Side-chain substitutions in a minibinder against a Vibrio MarR family regulator

The site on this MarR family transcriptional regulator from Vibrio posed a mixed chemical problem. Its helices and loops set hydrophobic side chains among serines, asparagines, basic residues and exposed backbone, so a binder had to cover nonpolar surface without stranding polar groups away from water. All structures and binding outcomes described here were computed predictions, and none came from an assay.

The target sequence was: MAPRNYYTLPEIVFCTYIARFGRSQFDENDISEFSGRSLSSIKMKVQNIASMIDEAGYQASNQVSLLTGRTTGEKGRKTNWDDVCPLLNLGQSELLNKCSELGIKAR

The starting binder, a helical design of 87 residues, was: MTKEEVKEEIKNAIMWASIADSEKRAEEIMEFYASKMDKKDLRVARDILKYYIKNPKELSKELGGIDEANYKLNAELLLKIVERRLQ

Here is the predicted structure of the unmutated complex.
Amino acid sequence: MAPRNYYTLPEIVFCTYIARFGRSQFDENDISEFSGRSLSSIKMKVQNIASMIDEAGYQASNQVSLLTGRTTGEKGRKTNWDDVCPLLNLGQSELLNKCSELGIKAR
Amino acid sequence: MTKEEVKEEIKNAIMWASIADSEKRAEEIMEFYASKMDKKDLRVARDILKYYIKNPKELSKELGGIDEANYKLNAELLLKIVERRLQ
């Protein structure tokens, strides 16, 4: 029985960077190459993270559409919040350094 | 819903479930999408899901990815939910 291919911490970190700061350093294609996940899945993850960031009162990048998760109203819109929340206190350079340490190719 | 609309709802359910952080969350997502379907829609969905489970490469191509096994898993779970709602 193969387990569900959950998002890993590196993938979440990369998606959070885009959700917060946009695509100037790398984009969803770079994450797709890193992870082997579909571009569509990664774009959806970035948009969901951006929605969680915005709902929590932090600034998300205006380059990323918010995906609020119409599935639940309030409940169930959050995915991996326990992993995303700590990243919101990092500055842009600090989070980018974390992405680089985890192995994403920057432009 | 039309057959194409049901197909799009299925693809949305599978894609949203692909970003879930737990099996419980994935099931909640799929239940939400199934809850929007009346009995006629559920019968259409059942047939579409059976096709995708037998043709997971086609499902993967339509969702633009290489997550074939994960998408097949989600289709199987959604089919169970759809079949339960048809009882």

Each step made substitutions in the best design so far, called the template, and was judged against it.

In the first step, A17D and S22M in the binder were predicted to weaken binding. A17 in helix 1 had only grazed target R4, and S22 in the following loop had grazed target Y6. The variant could not be placed reliably on the target. Either larger side chain may have been hard to accommodate, but their effects could not be separated, and the starting design remained the template.

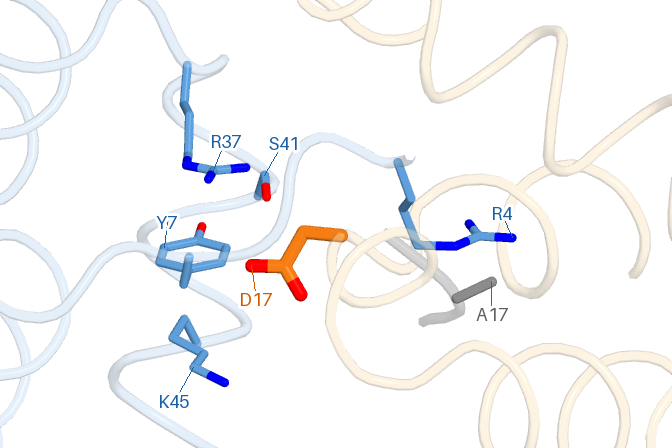
A17D is laid onto the earlier design's pose near target R4, Y7 and S41, with the old side chain gray, the new one orange and target residues blue. Here and below, any dashes link polar atoms that lie close in one sampled model; the discussion ignores those that don't recur across predictions.

I66Q was evaluated next, and the prediction was favorable. The isoleucine, in the loop before helix 5, had rested against target G36. Glutamine lay against target S38 and hydrogen bonded to its backbone and to target S32. This stretch of hydroxyls and open backbone probably had little to offer a branched hydrocarbon. Q66 was carried into the template.

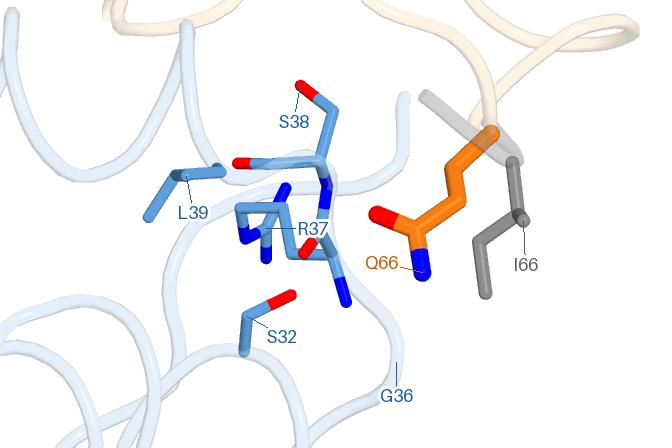
I66Q is shown with target S32, G36 and S38.

With Q66I and L73E, predicted engagement with the target faded. Restoring isoleucine gave up the hydrogen bonds to target S32 and S38, and binder D67 came away from target R37. In helix 5, E73 only brushed the target's N-terminus, much as leucine had. Undoing the previous gain could account for the result, leaving the effect of L73E uncertain.

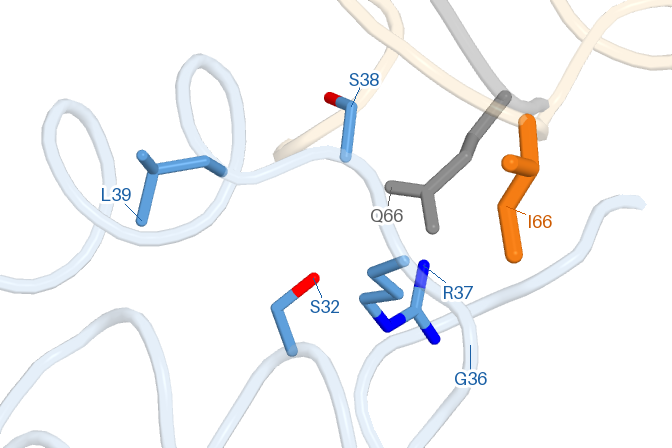
Q66I is shown beside target S32, G36, R37 and S38.

The W16K variant was modelled as a worse binder than the template. From helix 1, the tryptophan had spread across target M44, N48, L67, T68, G69 and R77, whereas lysine kept only M44 and L67. A thin, charged chain presumably could not replace the broad face of an indole lying between the target's helix and loop.

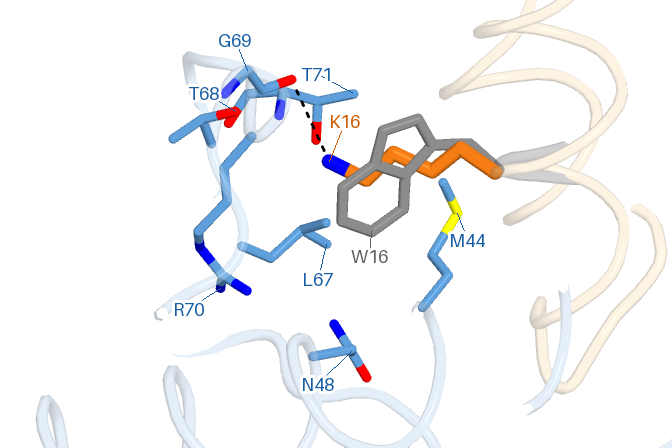
W16K is shown among target M44, N48, L67 and G69.

M15E, at the neighboring binder position, was predicted to weaken binding. Methionine had lain along target S40, S41 and M44, and glutamate retained only M44. Binder Q66 and D67 found new contacts with target G36 and N5, but hydrogen bonds from the binder's L63 backbone to target S40 and from Q66 to target S32 were lost. The cost of partly burying a carboxylate may have added to the loss of packing.

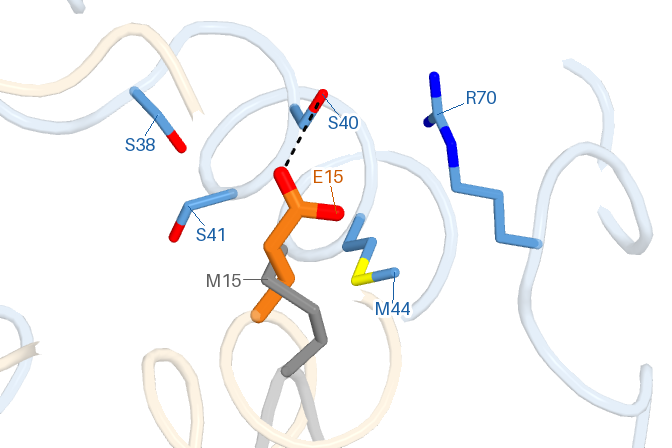
M15E is shown with target S40, S41 and M44.

I19Q and Q66T were evaluated together, and the prediction was strongly unfavorable. I19 in helix 1 had nestled among target Y7, M44, K45, N48 and T79, its backbone hydrogen bonded to K45. No dependable pose emerged for the variant. An amide probably suited that ring and those aliphatic segments poorly, although the simultaneous loss of Q66 prevented a clean assignment.

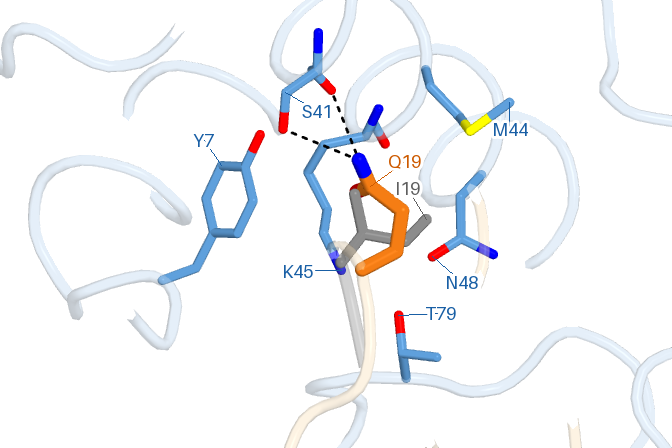
I19Q is shown among target Y7, M44, K45 and N48.

With L73I, predicted engagement remained about steady. Leucine had skimmed target M1 through R4, and isoleucine settled against target A2. This edge of the interface seemed to tolerate either shape, and the template kept L73.

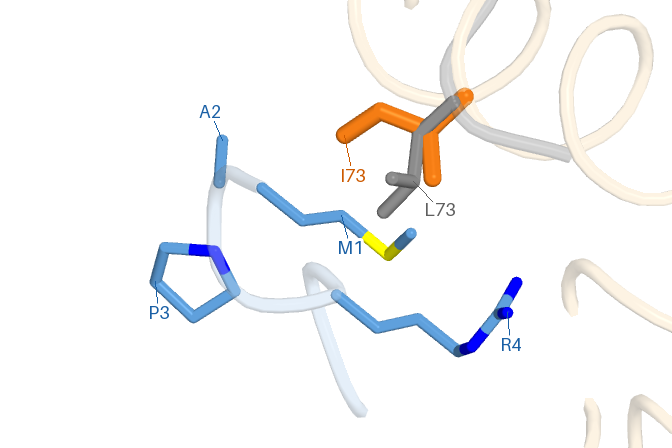
L73I is shown beside target M1, A2, P3 and R4.

The G65L variant was a worse predicted binder than the template. The loop glycine had made only a glancing contact with target S38. Leucine reached target S40, as did the backbone of binder G64, but Q66 lost its hydrogen bonds to target S32 and S38, and binder D67 left target R37. Fitting a side chain here apparently disturbed the rest of the loop.

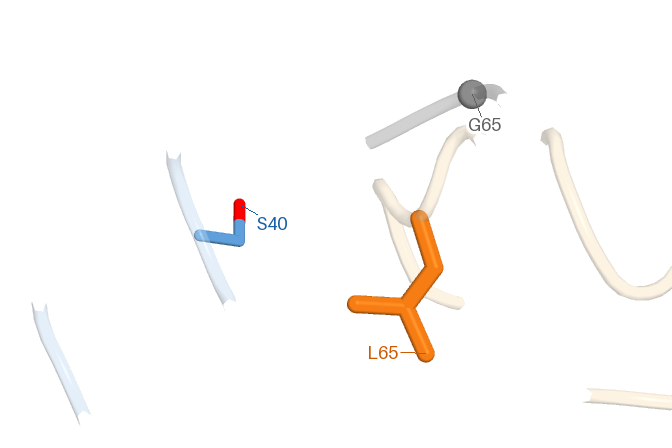
G65L is shown near target S40, with the old binder laid onto the new pose.

M15T and L73E in the binder were predicted to weaken binding greatly, and the complex could not be modelled with confidence. Threonine probably lacked the reach of methionine across target S40, S41 and M44. L73 had been only loosely engaged with the target's N-terminus, which made position 15 the likelier cause, though neither substitution was tested alone.

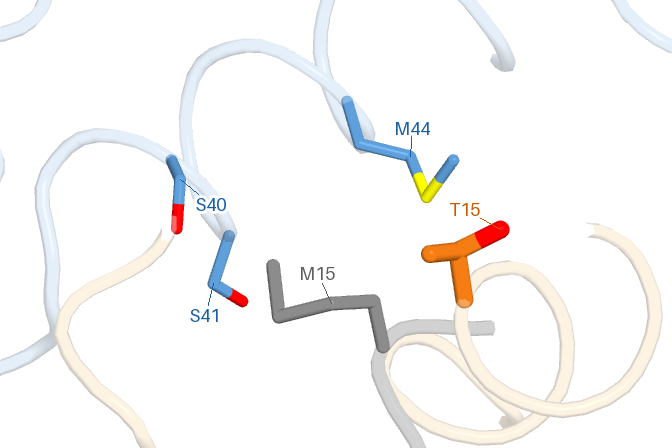
M15T is shown against target S40, S41 and M44.

For I19F with S22W, the computed verdict was strongly unfavorable. Both added aromatic bulk, one in the niche bounded by target Y7, M44 and K45 and the other beside target Y6. Crowding was a plausible cause, but there was no trustworthy pose in which to locate it.

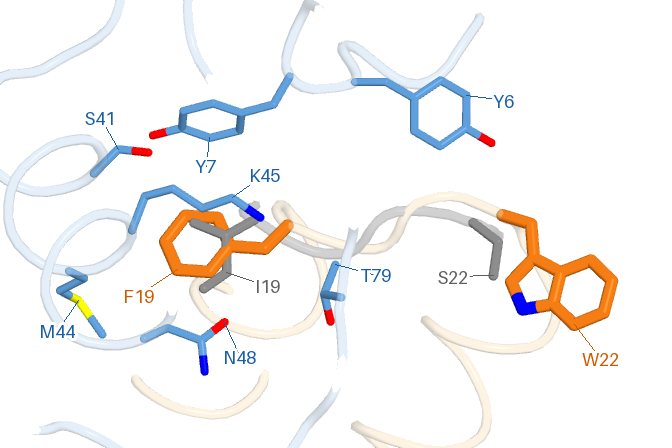
I19F and S22W are shown with target Y6, Y7, M44 and K45.

With I19L alone, predicted engagement faded. Leucine kept target M44, K45 and N48 and the backbone hydrogen bond, but lost target Y7 and T79. The binder shifted, so that W16 left target M44, and D21 lost its hydrogen bond to target N80 and approached the like charge of target D83. Since the two side chains are isomers, this niche appeared to select for shape as well as hydrophobicity.

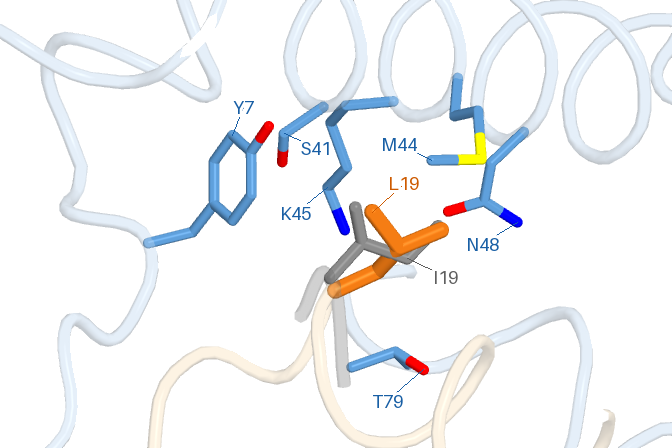
I19L is shown among target Y7, M44, K45, N48 and T79.

The variant carrying E23G and G64N was modelled as a far worse binder, with no reliable placement on the target. E23 in helix 2 had formed a salt bridge with target R4 and a backbone hydrogen bond to target Y6, while G64 had brushed target S40. Glycine removed the charge and may have loosened the helix, and asparagine may have strained the loop. The template still differed from the start only by I66Q.

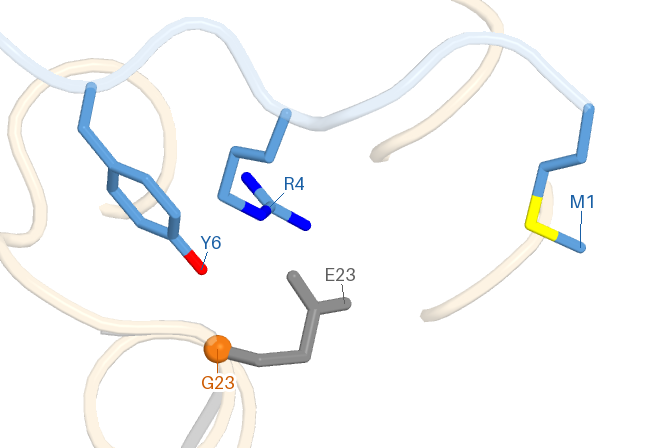
E23G is shown with target M1, R4 and Y6.

F32V and Q66G in the binder were predicted to strengthen binding. F32 in helix 2 had just reached target R77, and valine made no persistent contact in this model. G66 gave up the glutamine's hydrogen bonds, but binder D67 now lay against target S38 and binder N70 against target N5. Glycine may have let the loop settle in a way that repaid those bonds, or the smaller residue at 32 may have eased the approach of helix 2. Both substitutions entered the template.

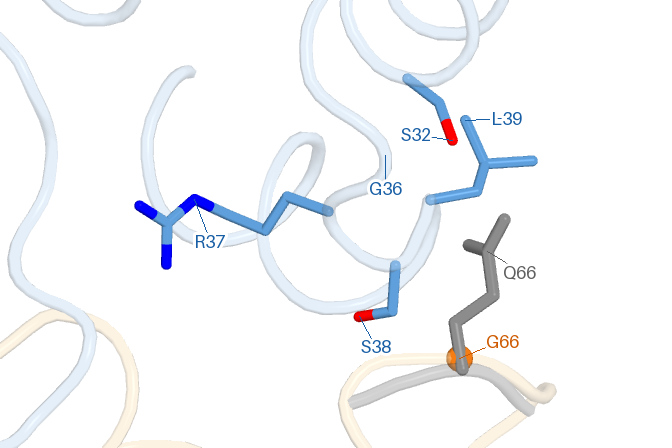
Q66G is shown beside target S32, G36 and S38.

W16S and I29E were evaluated on this new template, and the prediction was unfavorable. Tryptophan had covered target M44, L67 and G69, whereas serine scarcely reached M44. In helix 2, E29 gained a salt bridge to target R70 where isoleucine had had no stable partner. In keeping with W16K, the likely reading was that losing the indole cost more than an ion pair could return.

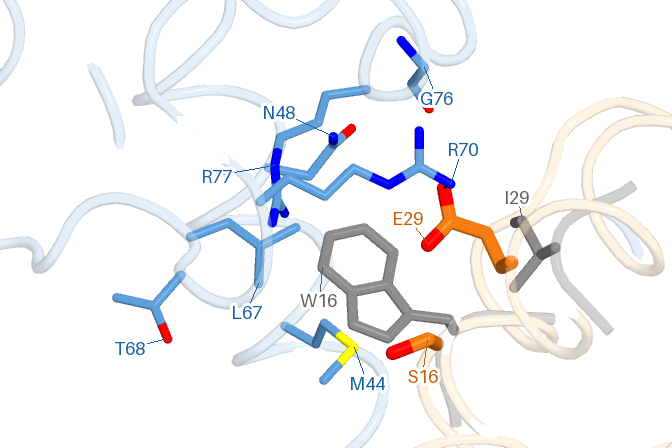
W16S and I29E are shown with target M44, L67 and R70.

With M30E and L73V, predicted engagement intensified. M30 in helix 2 had made no lasting contact, while glutamate formed a salt bridge with target R4. Position 73 moved its packing from that arginine to target A2. Binder A26 also closed onto R4, E23 gained a hydrogen bond to target Y6, and E76 met target M1, although S18 lost its hydrogen bond to target S41. The shorter valine may have left the arginine room to pair with the new acid, but the credit belonged to the pair, and both were carried forward.

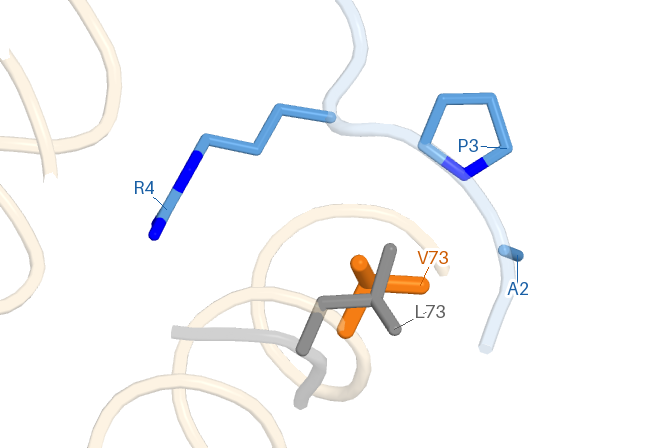
L73V is shown beside target A2, P3 and R4.

The variant with S22L and R25W was a far worse predicted binder than the template. Leucine added packing against target R4 and Y6. However, R25 in helix 2 had lain along target K75 and hydrogen bonded to its backbone, and tryptophan found no steady partner. The pose shifted, rearranging the contacts of W16 and pulling M15 off target S40. Either the lost arginine or the added bulk at 22 could have displaced the binder.

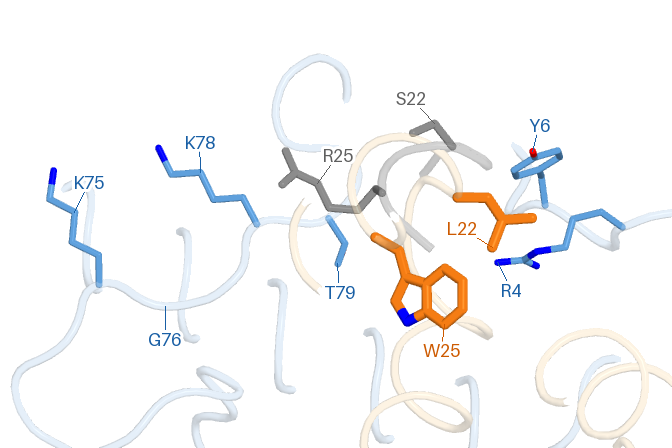
R25W and S22L are shown with target R4, Y6 and K75.

A20G in the binder was predicted to weaken binding severely, leaving no credible pose. The alanine, in the loop after helix 1, had touched target Y6 and T79 only lightly, so its contacts did not explain the size of the loss. Glycine may have made the turn between I19 and D21 too flexible.

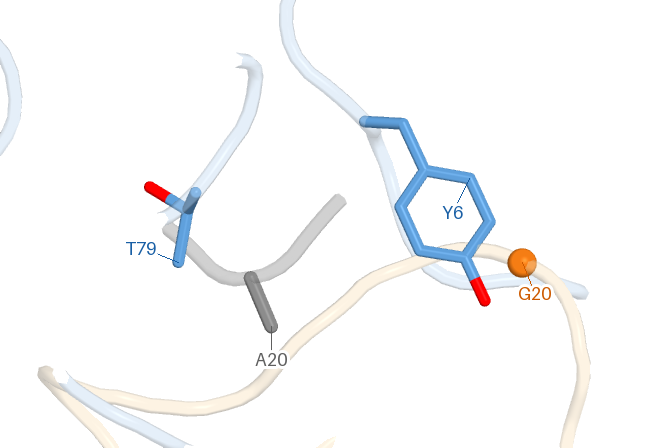
A20G is laid onto the earlier design's pose near target Y6 and T79.

Y71M was evaluated, and the prediction was strongly unfavorable. The tyrosine in helix 5 had hydrogen bonded to target S38, which methionine only grazed. Binder S18 regained its bond to target S41, while I29 came off target T72. A hydroxyl held out on a rigid ring seemed to suit this serine in a way that a flexible thioether could not.

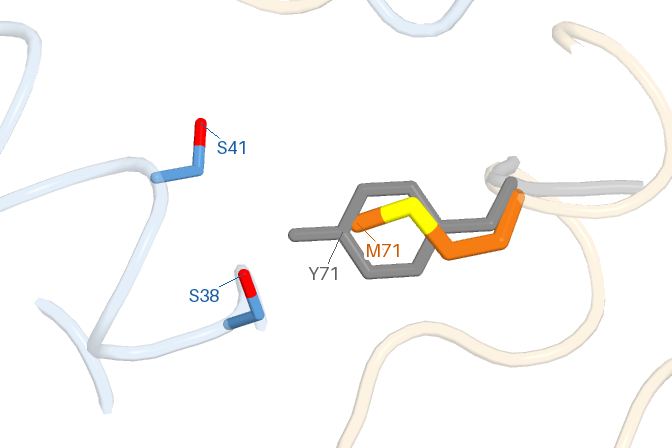
Y71M is shown with target S38 and S41.

With M15I and K36L, predicted engagement faded sharply. Isoleucine kept the methionine's contacts with target S40 and M44, and L36 in helix 2 leaned on target R70 where lysine had skimmed target T71. Binder E9 also gained a salt bridge to R70. Elsewhere, though, E30 and A26 lost their hold on target R4, and E23 lost a hydrogen bond to target Y6. Contacts near R70 may have come at the expense of the target's N-terminal segment, but neither substitution could be singled out.

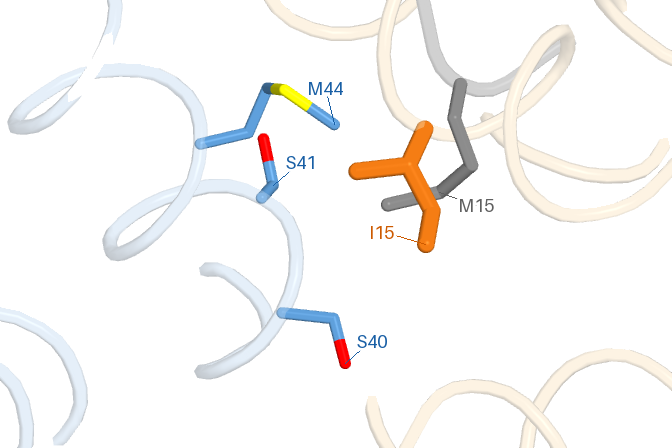
M15I is shown against target S40, S41 and M44.

The best design overall carried M30E, F32V, I66G (by way of glutamine) and L73V. It was predicted to bind far better than the start, and its interface was modelled with confidence.

Its sequence was: MTKEEVKEEIKNAIMWASIADSEKRAEEIEEVYASKMDKKDLRVARDILKYYIKNPKELSKELGGGDEANYKVNAELLLKIVERRLQ

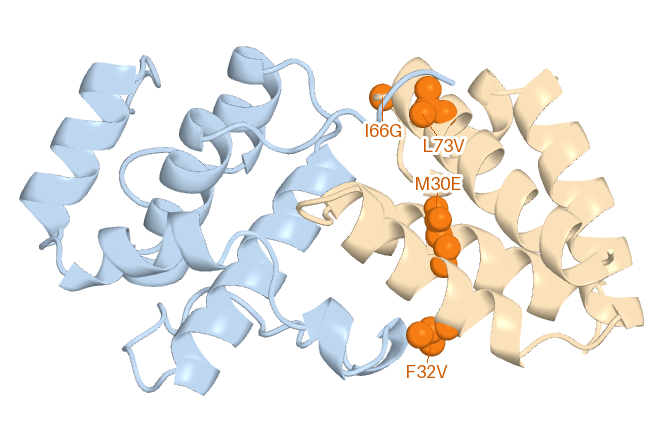
The whole final complex is shown with the target pale blue, the binder pale orange and the side chains that differ from the start as orange spheres.

Taken together, the predictions favored a hydrophobic face on binder helix 1, gathered around target M44. It called for a long, unbranched methionine at 15, a broad tryptophan at 16 reaching to target L67 and G69, and isoleucine at 19 against target Y7 and K45, where even leucine fell short. Around that face they favored specific polar partners, most clearly Y71 for target S38. With less certainty, because the evidence came from paired substitutions, they also favored acids at 23 and 30 for target R4 and arginine at 25 for the backbone of target K75.

In the binder's loops, the preferred residues were alanine at 20, glycine at 65, and glutamine or, alongside V32, glycine at 66. Position 73 accepted several aliphatic side chains. The things to avoid were charge or lost bulk in the hydrophobic face, a change of shape at 19, and possibly large residues at 22, which were only tried with other changes. New peripheral contacts did not improve predicted binding when they came with a weaker hold around target M44, S38 or R4.